# A nanobody against a Legionella DUF4286 family protein

The target was a DUF4286 family protein from Legionella, or possibly one domain of it: MINQDNIIYEVNVCTHADIADEYYSWLREHTQQMLSFSGFKEVSILKEIKSDVKNLHYFTVHYYVESLHALEQYLSQHAEYMRAQALEKFSGQFTVSRRVFAVVYENRQ

The starting binder was a nanobody (VHH): QVQLQESGGGLVQAGGSLRLSCAASGSLTDKDVVTWYRQAPGKQREWVATMEPGGKLIYASSVEGRFTLSRDNAKNTVYLQMNSLKPEDTAVYYCNLYQNKKFYWGQGTQVTVSS

Computed backbone of the complex, before any changes:
């Protein structure tokens, strides 16, 4: 069985270059609200180092979530309105995909 | 179409208190999400607090312990009680409603905290 603790919730976003700065500024605030949900402990916003592909910018958000149960509670109770925030502001100007990982090994120096 | 009206802003000394109101023109329900945001001059709008479906209350870390959400269903009004105010709380405060898959915004109320 996959360990249901130490979860990474990954959100991959692609935006057009024209809105990337505005999207990032919004994303900083959006992720602060995400961290208020039970079991959401940390967030990293990652920008691809070589992201010059046809005027597209890629962001990856990693939420460290304490357990799969906590993530499932977020998905069932909050995700609809949290996702609607991006659609309200940026409809038609970004794409998103999402993955969920269990951390099976980690060694930090 | 729901209209939101904020009120209760003003000038207050640091350490003081204000209560903001957000009155909705229609009925508020248990499924609604009511959020307060604020925006200081030259800064982007930041999240302050949310009343979630079912009445759960969540707060930004910068205001937790000082600000409190509450609701009066008979008046279709959500309140933000702001205590121990600091100069950095100075901003225009906006009420936001998510209802029936749509967002509604108030026009904002100014809060100014002097030292």
């Amino acid at each position: 069985m996959i360990n249901q603790d130490n979860i990474i919730y990954e959100v991959n976003v692609c935006t057009h270059a024209d809105i990337a700065d505005e999207y990032y500024s919004w994303l900083r605030e959006h992720t602060q609200q995400m961290l208020s949900f039970s079991g959401f402990k940390e967030v990293s916003i990652l920008k691809e180092i070589k992201s010059d592909v046809k005027n597209l910018h890629y962001f990856t958000v990693h939420y460290y979530v304490e357990s799969l149960h906590a993530l499932e509670q977020y998905l069932s109770q909050h995700a609809e309105y949290m996702r609607a925030q991006a659609l309200e502001k940026f409809s038609g100007q970004f794409t998103v995909s999402r993955r969920v990982f269990a951390v099976v090994y980690e060694n930090r120096q | 179409q729901v209209q939101l009206q904020e009120s209760g802003g003003g000038l207050v000394q640091a350490g003081g208190s204000l209560r903001l109101s957000c009155a909705a023109s229609g009925s508020l329900t248990d499924k609604d999400v009511v959020t307060w945001y604020r925006q200081a001059p030259g800064k982007q709008r930041e999240w302050v607090a949310t009343m979630e479906p079912g009445g759960k209350l969540i707060y930004a870390s910068s205001v937790e312990g000082r600000f409190t959400l509450s609701r009066d269903n008979a008046k279709n009004t959500v309140y933000l009680q702001m205590n121990s105010l600091k100069p950095e709380d100075t901003a225009v405060y906006y009420c936001n409603l998510y209802q029936n898959k749509k967002f509604y915004w108030g026009q904002g109320t100014q809060v100014t905290v002097s030292s």

Residues are numbered sequentially along each chain, not by an antibody numbering scheme. All structures and effects on binding were computed, and none was measured in a laboratory.

The site was largely helical, with one stretch of the target running from Glu22 to the loop residue Phe37 and another from Gln77 to Glu88. The binder's framework and CDR2 met the first, while all three CDRs and framework Trp105 met the second. Each variant was made from the best design so far and compared with it.

## CDR3 and CDR2 around target Glu80 and Tyr81

In the starting binder, Lys101Asn was predicted to reduce binding sharply. Lys101, in CDR3, had formed a salt bridge with target Glu80. Asparagine is shorter and uncharged, so the lost charge pairing was a likely cause, although the variant could not be placed reliably on the target.

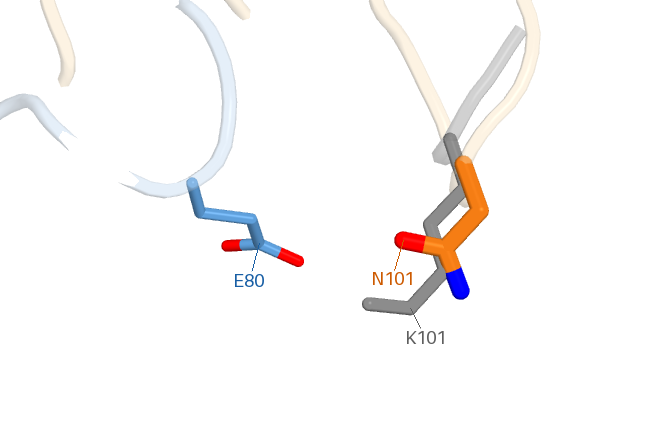
Lys101Asn near target Glu80, with the old side chain in gray, the new one in orange and the target in blue. Each close-up shows one of several predicted models, with close polar atoms joined by dashes; only those that persist from model to model count as bonds in the text.

The model indicated that Glu52Arg + Tyr98His greatly weakened the interface. Glu52, in CDR2, had packed against and hydrogen-bonded to target His78 and Tyr81. Tyr98, in CDR3, had hydrogen-bonded to target Glu80 and lain against Glu80, Tyr81 and Ala84. No dependable complex emerged, and the charge reversal could not be separated from the change of ring.

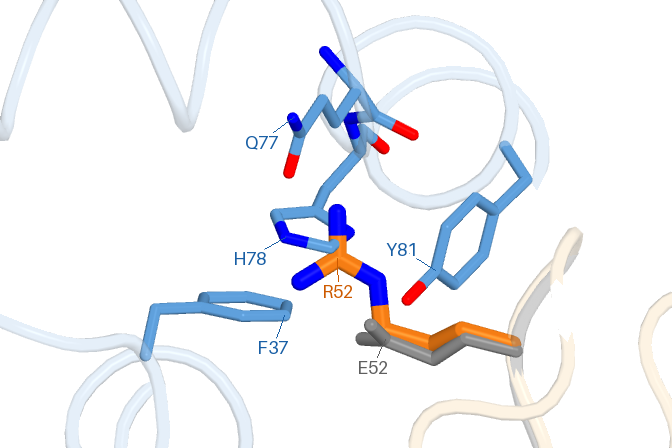
Glu52Arg laid onto the earlier pose, with target Phe37, Gln77, His78 and Tyr81.

The binder carrying Tyr98Leu fell far short of the starting design in predicted binding, and its position on the target became uncertain. Leucine is hydrophobic but has neither a flat ring nor a hydroxyl, which suggested that hydrophobicity alone was not enough beside target Tyr81 and Ala84.

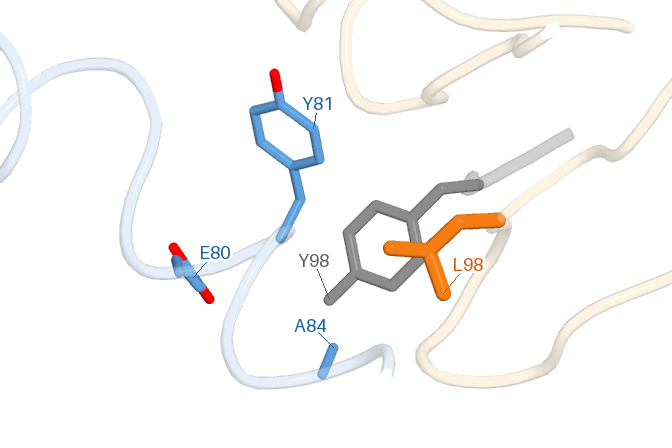
Tyr98Leu with target Glu80, Tyr81 and Ala84.

The Glu52Asp + Pro53His variant's modelled grip was tighter than before. Although shorter than glutamate, Asp52 kept the packing and hydrogen bonds with target His78 and Tyr81. Pro53 had only grazed Tyr81, and His53 brushed both that residue and target Gln77. These small differences did not explain the gain, and neither CDR2 mutation could be credited alone. Both were carried forward.

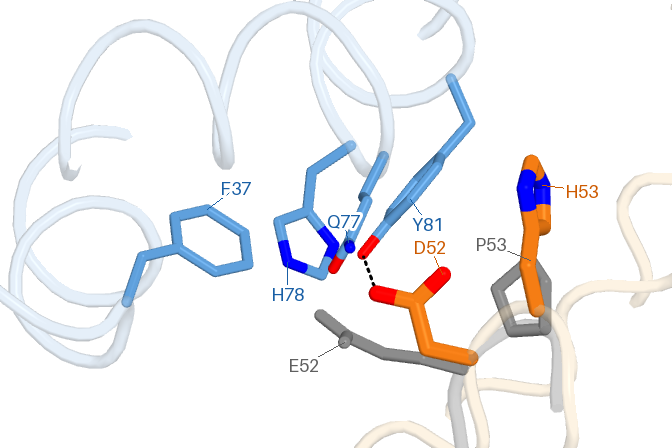
Glu52Asp + Pro53His with target Phe37, Gln77, His78 and Tyr81.

Once Tyr98Gly + Phe103Asp was introduced, the binder was expected to hold the target far more loosely. By this stage Tyr98 rested on target Tyr81 and Ala84 without its bond to Glu80, while Phe103, also in CDR3, covered target Ala84, Gln85 and Glu88. The variant had no well-defined pose. Removing both rings and adding an acid near Glu88 could each have contributed.

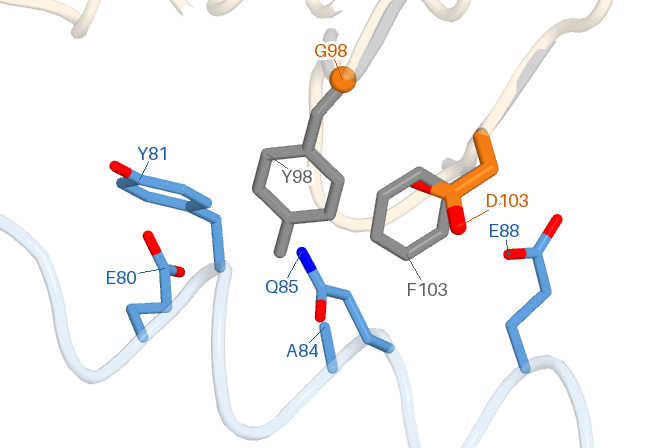
Tyr98Gly + Phe103Asp laid onto the earlier pose, with target Glu80, Tyr81, Ala84, Gln85 and Glu88.

Ile58Val + Tyr98Phe was examined next, and predicted binding was diminished by it. Phe98 preserved the packing on target Tyr81 and Ala84 and added Glu80, while binder His53 settled against target Gln77. In CDR2, the smaller Val58 kept isoleucine's contact with target Ser36 but no longer reached Phe37. Either that gap or the missing hydroxyl at position 98 might have been responsible.

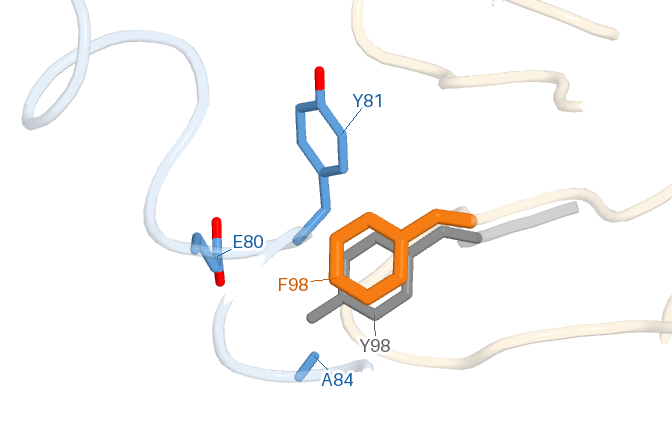
Tyr98Phe with target Glu80, Tyr81 and Ala84.

In the binder containing Asp52 and His53, Lys101Asn reduced computed binding. This time a pose was obtained, in which Asn101 made only a glancing contact with target Glu80 in place of the salt bridge. Binder Arg45 also moved away from the like-charged target Lys89, but any relief of repulsion was apparently too small to compensate.

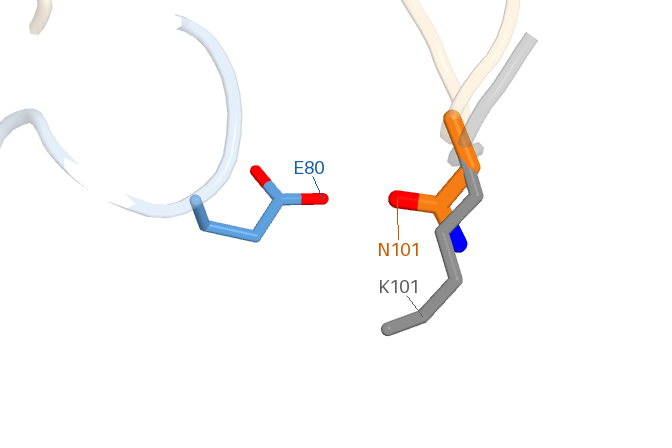
Lys101Asn with target Glu80.

## CDR1 opposite target Gln77, His78 and Tyr81

According to the model, Val33Tyr strengthened the interface. Val33, in CDR1, had simply packed on target Tyr81. Tyrosine kept that contact and extended far enough to hydrogen-bond to target His78 and the backbone of Gln77, probably benefiting from a polar tip on a rigid ring.

The neighboring binder residues adjusted as well. Thr35 gained a hydrogen bond to target Tyr81, Phe103 packed on the same ring, and His53 lay against target Gln77. Asp52 gave up its hydrogen bonds to His78 and Tyr81, along with its packing on Tyr81. This variant became the best design so far.

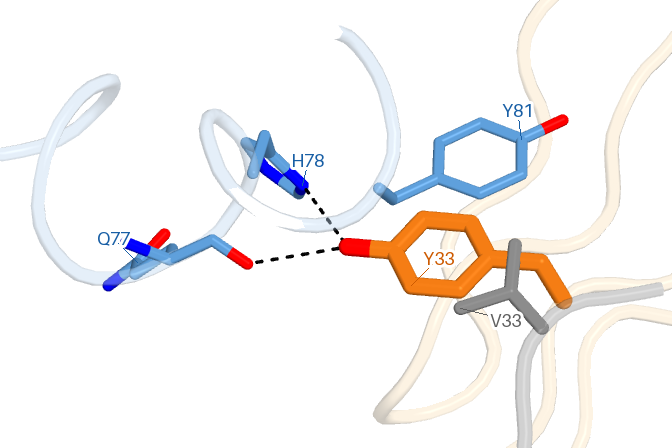
Val33Tyr with target Gln77, His78 and Tyr81.

The binder carrying Tyr33Arg underperformed that design in predicted binding. It adopted a different pose, in which Arg33 hydrogen-bonded to the backbone of target Lys41 instead of engaging Gln77, His78 and Tyr81. A long, flexible cation seemed a poor substitute for the ring in holding the earlier arrangement.

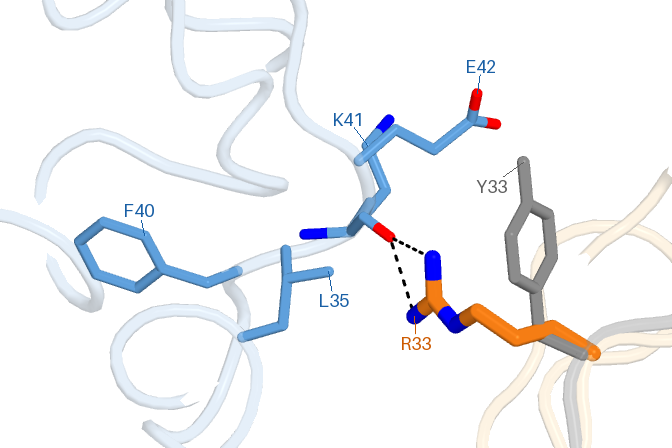
Tyr33Arg with the old binder laid onto the new pose, beside target Leu35, Phe40, Lys41 and Glu42.

The Thr35Trp variant's computed grip was much looser than before, with no trustworthy placement on the target. Thr35, in CDR1, had offered a small hydroxyl-bearing side chain to target Tyr81. Tryptophan removed that hydroxyl and was probably too bulky for a spot where several binder residues already converged.

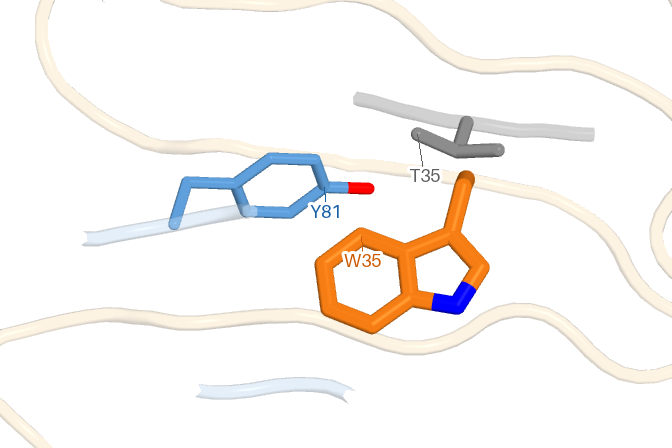
Thr35Trp with target Tyr81.

With Tyr33Phe + Ile58Val in place, the binder was expected to grip far more loosely than the best design so far, and its pose was unresolved. Phenylalanine lacks the hydroxyl needed for tyrosine's bonds to target Gln77 and His78, a plausible reason for the loss. However, Ile58 had packed on target Ser36, and its shortening may also have mattered.

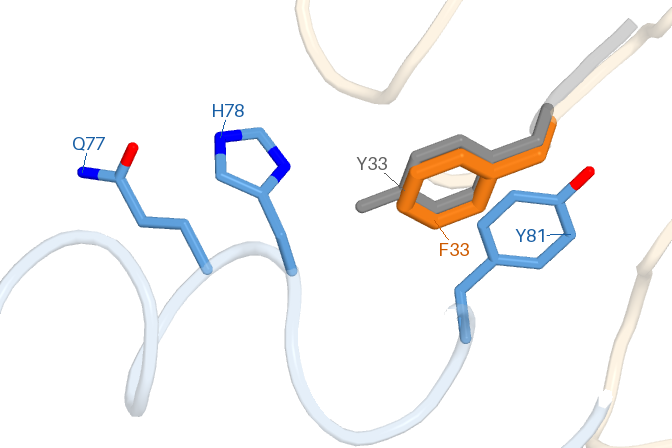
Tyr33Phe with target Gln77, His78 and Tyr81.

## The flanks at target Glu88 and Ser36

When Phe103Asn was examined, predicted binding was essentially unaffected. Phe103 had lain across target Tyr81, Ala84, Gln85 and Glu88. Asn103 packed only on Glu88 but hydrogen-bonded to Gln85, apparently trading surface coverage for a polar contact.

Elsewhere, binder Lys56 gained a hydrogen bond to the backbone of target Ser36. Binder Gln44 left target Ser25, binder Thr50 lost its hydrogen bond to target Gln33, and binder Arg45 drew away from target Lys89. With no net advantage, the mutation was not retained.

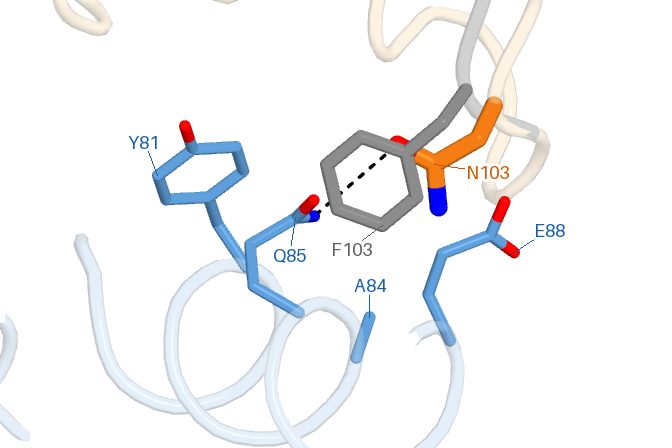
Phe103Asn with target Tyr81, Ala84, Gln85 and Glu88.

In the same binder, Phe103Arg reduced modelled binding severely. Arg103 packed on target Glu88 and formed a salt bridge with it, but abandoned Tyr81, Ala84 and Gln85. The changes elsewhere matched those seen with asparagine, apart from new packing of binder Trp47 on target Glu29. Both better-scoring residues at this position had engaged Gln85, suggesting that a probably exposed salt bridge could not replace a close fit along the helix.

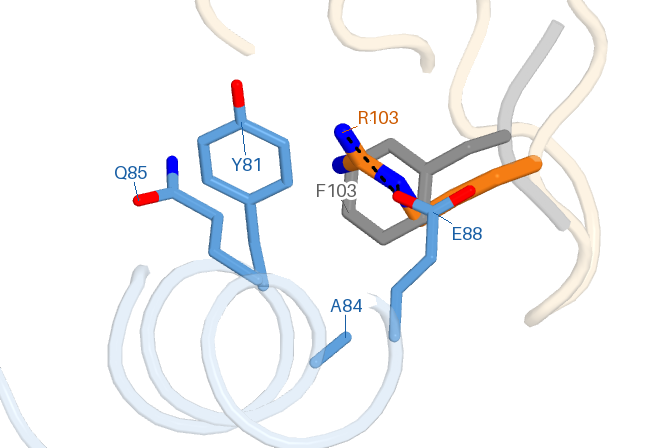
Phe103Arg with target Tyr81, Ala84, Gln85 and Glu88.

The model indicated that Asp52Gln greatly strengthened the interface. Since the arrival of Tyr33, Asp52 had merely packed on target His78. The longer, neutral glutamine hydrogen-bonded to target Ser36 instead. The gain may have come from replacing a charge that had lost its partners with an amide that could find one.

Binder Lys56 also bonded to the Ser36 backbone, while binder Trp47 and Ile58 gained packing on target Glu29 and Gln33, respectively. Binder Gln44 and His53 lost their packing on target Ser25 and Gln77, and binder Thr50 lost its bond to Gln33. Gln52 was carried forward.

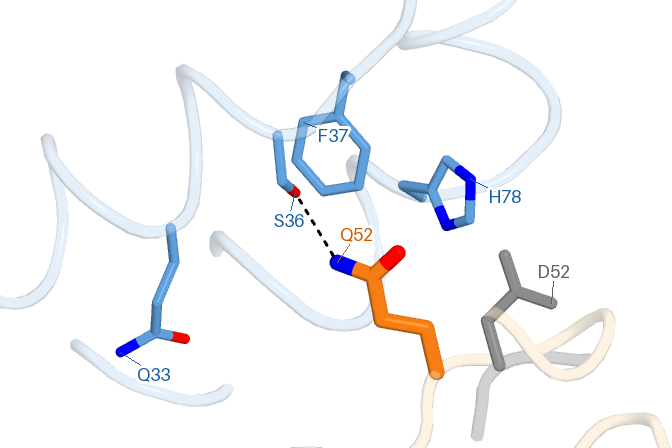
Asp52Gln with target Gln33, Ser36, Phe37 and His78.

## The side chains surrounding target Tyr81

The binder carrying Tyr33Gln + Tyr98Glu was predicted to bind far less well than the best design so far, and it yielded no convincing complex. Both tyrosines had packed on target Tyr81. Their replacement removed both rings and introduced an acid near target Glu80, so no single cause could be assigned.

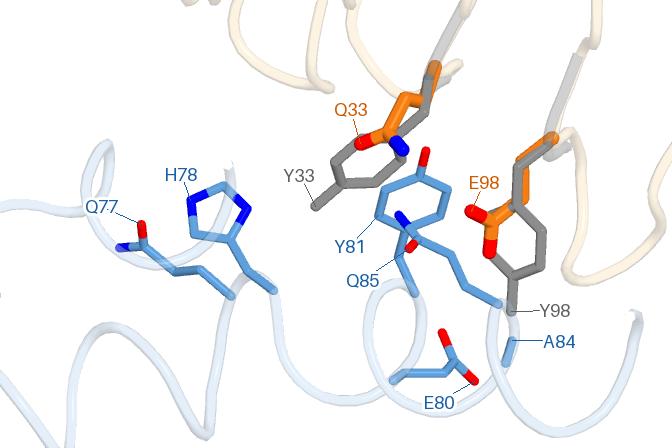
Tyr33Gln + Tyr98Glu laid onto the earlier pose, with target Gln77, His78, Glu80, Tyr81, Ala84 and Gln85.

The Tyr59Ala + Tyr98Gly variant's expected grip was much looser than before, and its binding geometry was uncertain. Tyr59, in CDR2, had made no consistent target contact, whereas Tyr98 had covered target Tyr81 and Ala84. Glycine at 98 was therefore the likelier cause, in keeping with the leucine result, though a structural role for Tyr59 could not be excluded.

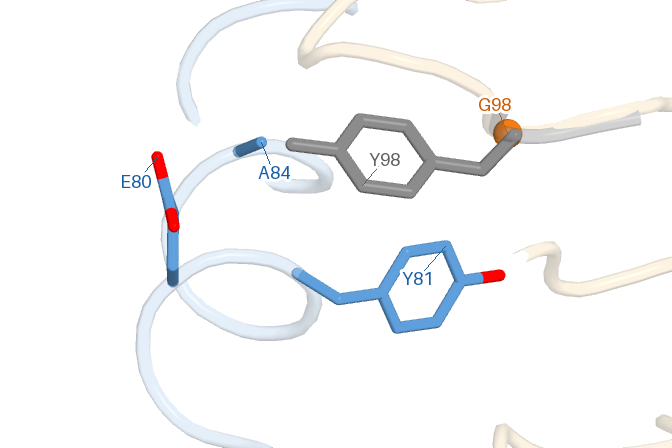
Tyr98Gly with target Glu80, Tyr81 and Ala84.

Once Tyr33Val + Lys101Asp was made, the binder was predicted to hold the target far more weakly, and the model could not settle on a pose. Valine could not supply tyrosine's hydrogen bonds to target Gln77 and His78. Aspartate replaced the salt bridge to target Glu80 with a potential repulsion. Separate comparisons had favored both tyrosine and lysine, so each mutation probably contributed.

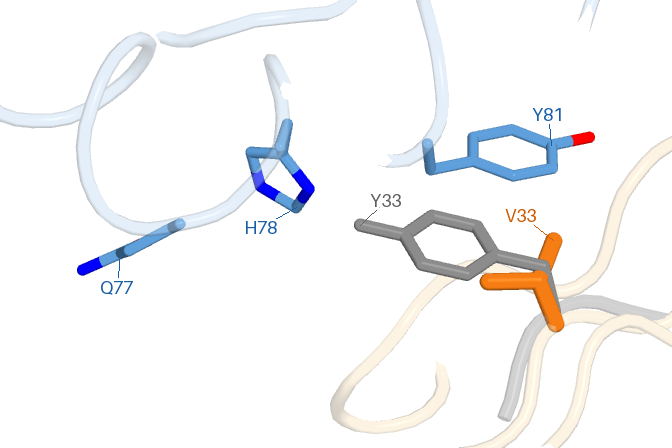
Tyr33Val laid onto the earlier pose, with target Gln77, His78 and Tyr81.

Tyr33Ile was then examined, and computed binding was greatly diminished. Ile33 still packed on target Tyr81 but could not bond to Gln77 or His78. Binder Gln52 exchanged its hydrogen bond to target Ser36 for packing on Phe37, binder Lys56 packed on Ser36, and binder Phe103 lost touch with target Gln85. The effect thus spread well beyond the mutated position.

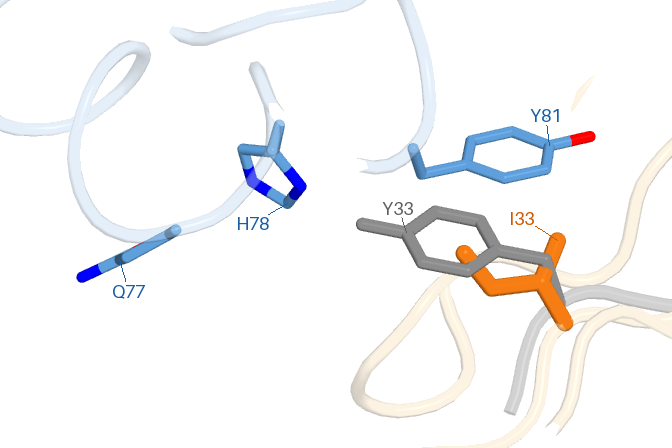
Tyr33Ile with target Gln77, His78 and Tyr81.

In this binder, Tyr33Ala was predicted to reduce binding steeply. Even alanine contacted target Tyr81, but the bonds to Gln77 and His78 were gone, and binder Gln52 again traded its bond to target Ser36 for packing on Phe37. Together with the isoleucine result, this suggested that Tyr33 supplied hydrogen bonds of its own and also helped to position CDR2.

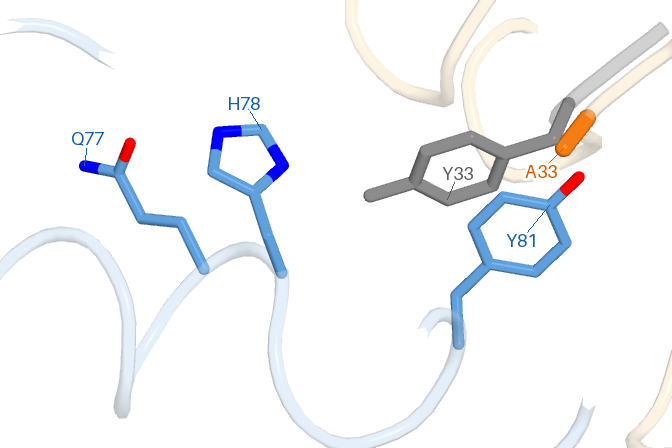
Tyr33Ala with target Gln77, His78 and Tyr81.

## The complete interface

The best design overall differed from the start by Val33Tyr + Glu52Gln + Pro53His. It had a confidently modelled interface and was predicted to bind far better than the starting nanobody.

Its sequence was: QVQLQESGGGLVQAGGSLRLSCAASGSLTDKDYVTWYRQAPGKQREWVATMQHGGKLIYASSVEGRFTLSRDNAKNTVYLQMNSLKPEDTAVYYCNLYQNKKFYWGQGTQVTVSS

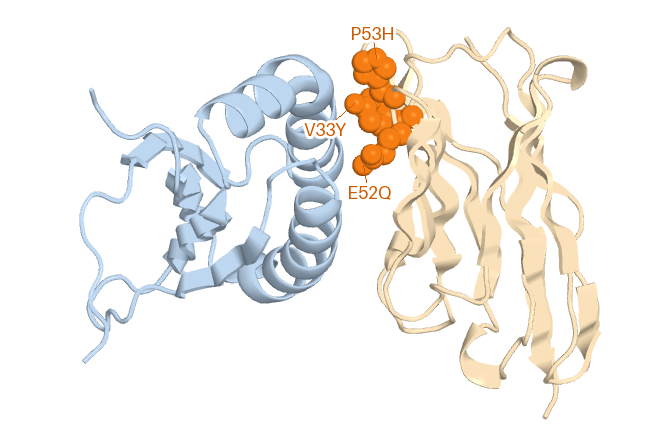
The whole final complex, with the target in pale blue, the binder in pale orange and the side chains that differ from the start as orange spheres.

The predictions favored a binder that surrounded target Tyr81. At position 33 they preferred tyrosine, which packed on that ring while bonding to target His78 and the Gln77 backbone. They also favored the small, polar threonine at 35, tyrosine at 98 against target Tyr81 and Ala84, and a positively charged lysine at 101 opposite target Glu80. Position 103 accepted either phenylalanine or asparagine, both of which reached target Gln85 and Glu88.

With Tyr33 present, the model favored neutral glutamine over aspartate at 52, bonded to target Ser36. His53 bonded to the target's Gln77 backbone and packed on His78 in the final complex, but its contribution was never isolated. Binder Trp47, Lys56 and Ile58 completed the contact along target Glu29, Gln33 and Ser36, and binder Trp105 engaged target Glu88.

The predictions argued against aliphatic residues or arginine at 33, a bulky ring at 35, losing the ring at 98 or the charge at 101, and arginine at 103. Variants that added acids near target Glu80 or Glu88 also fared poorly, though always with a second mutation present. Overall, this target appeared to favor close aromatic packing supported by well-placed hydrogen bonds, and an extra salt bridge did not make up for losing that fit.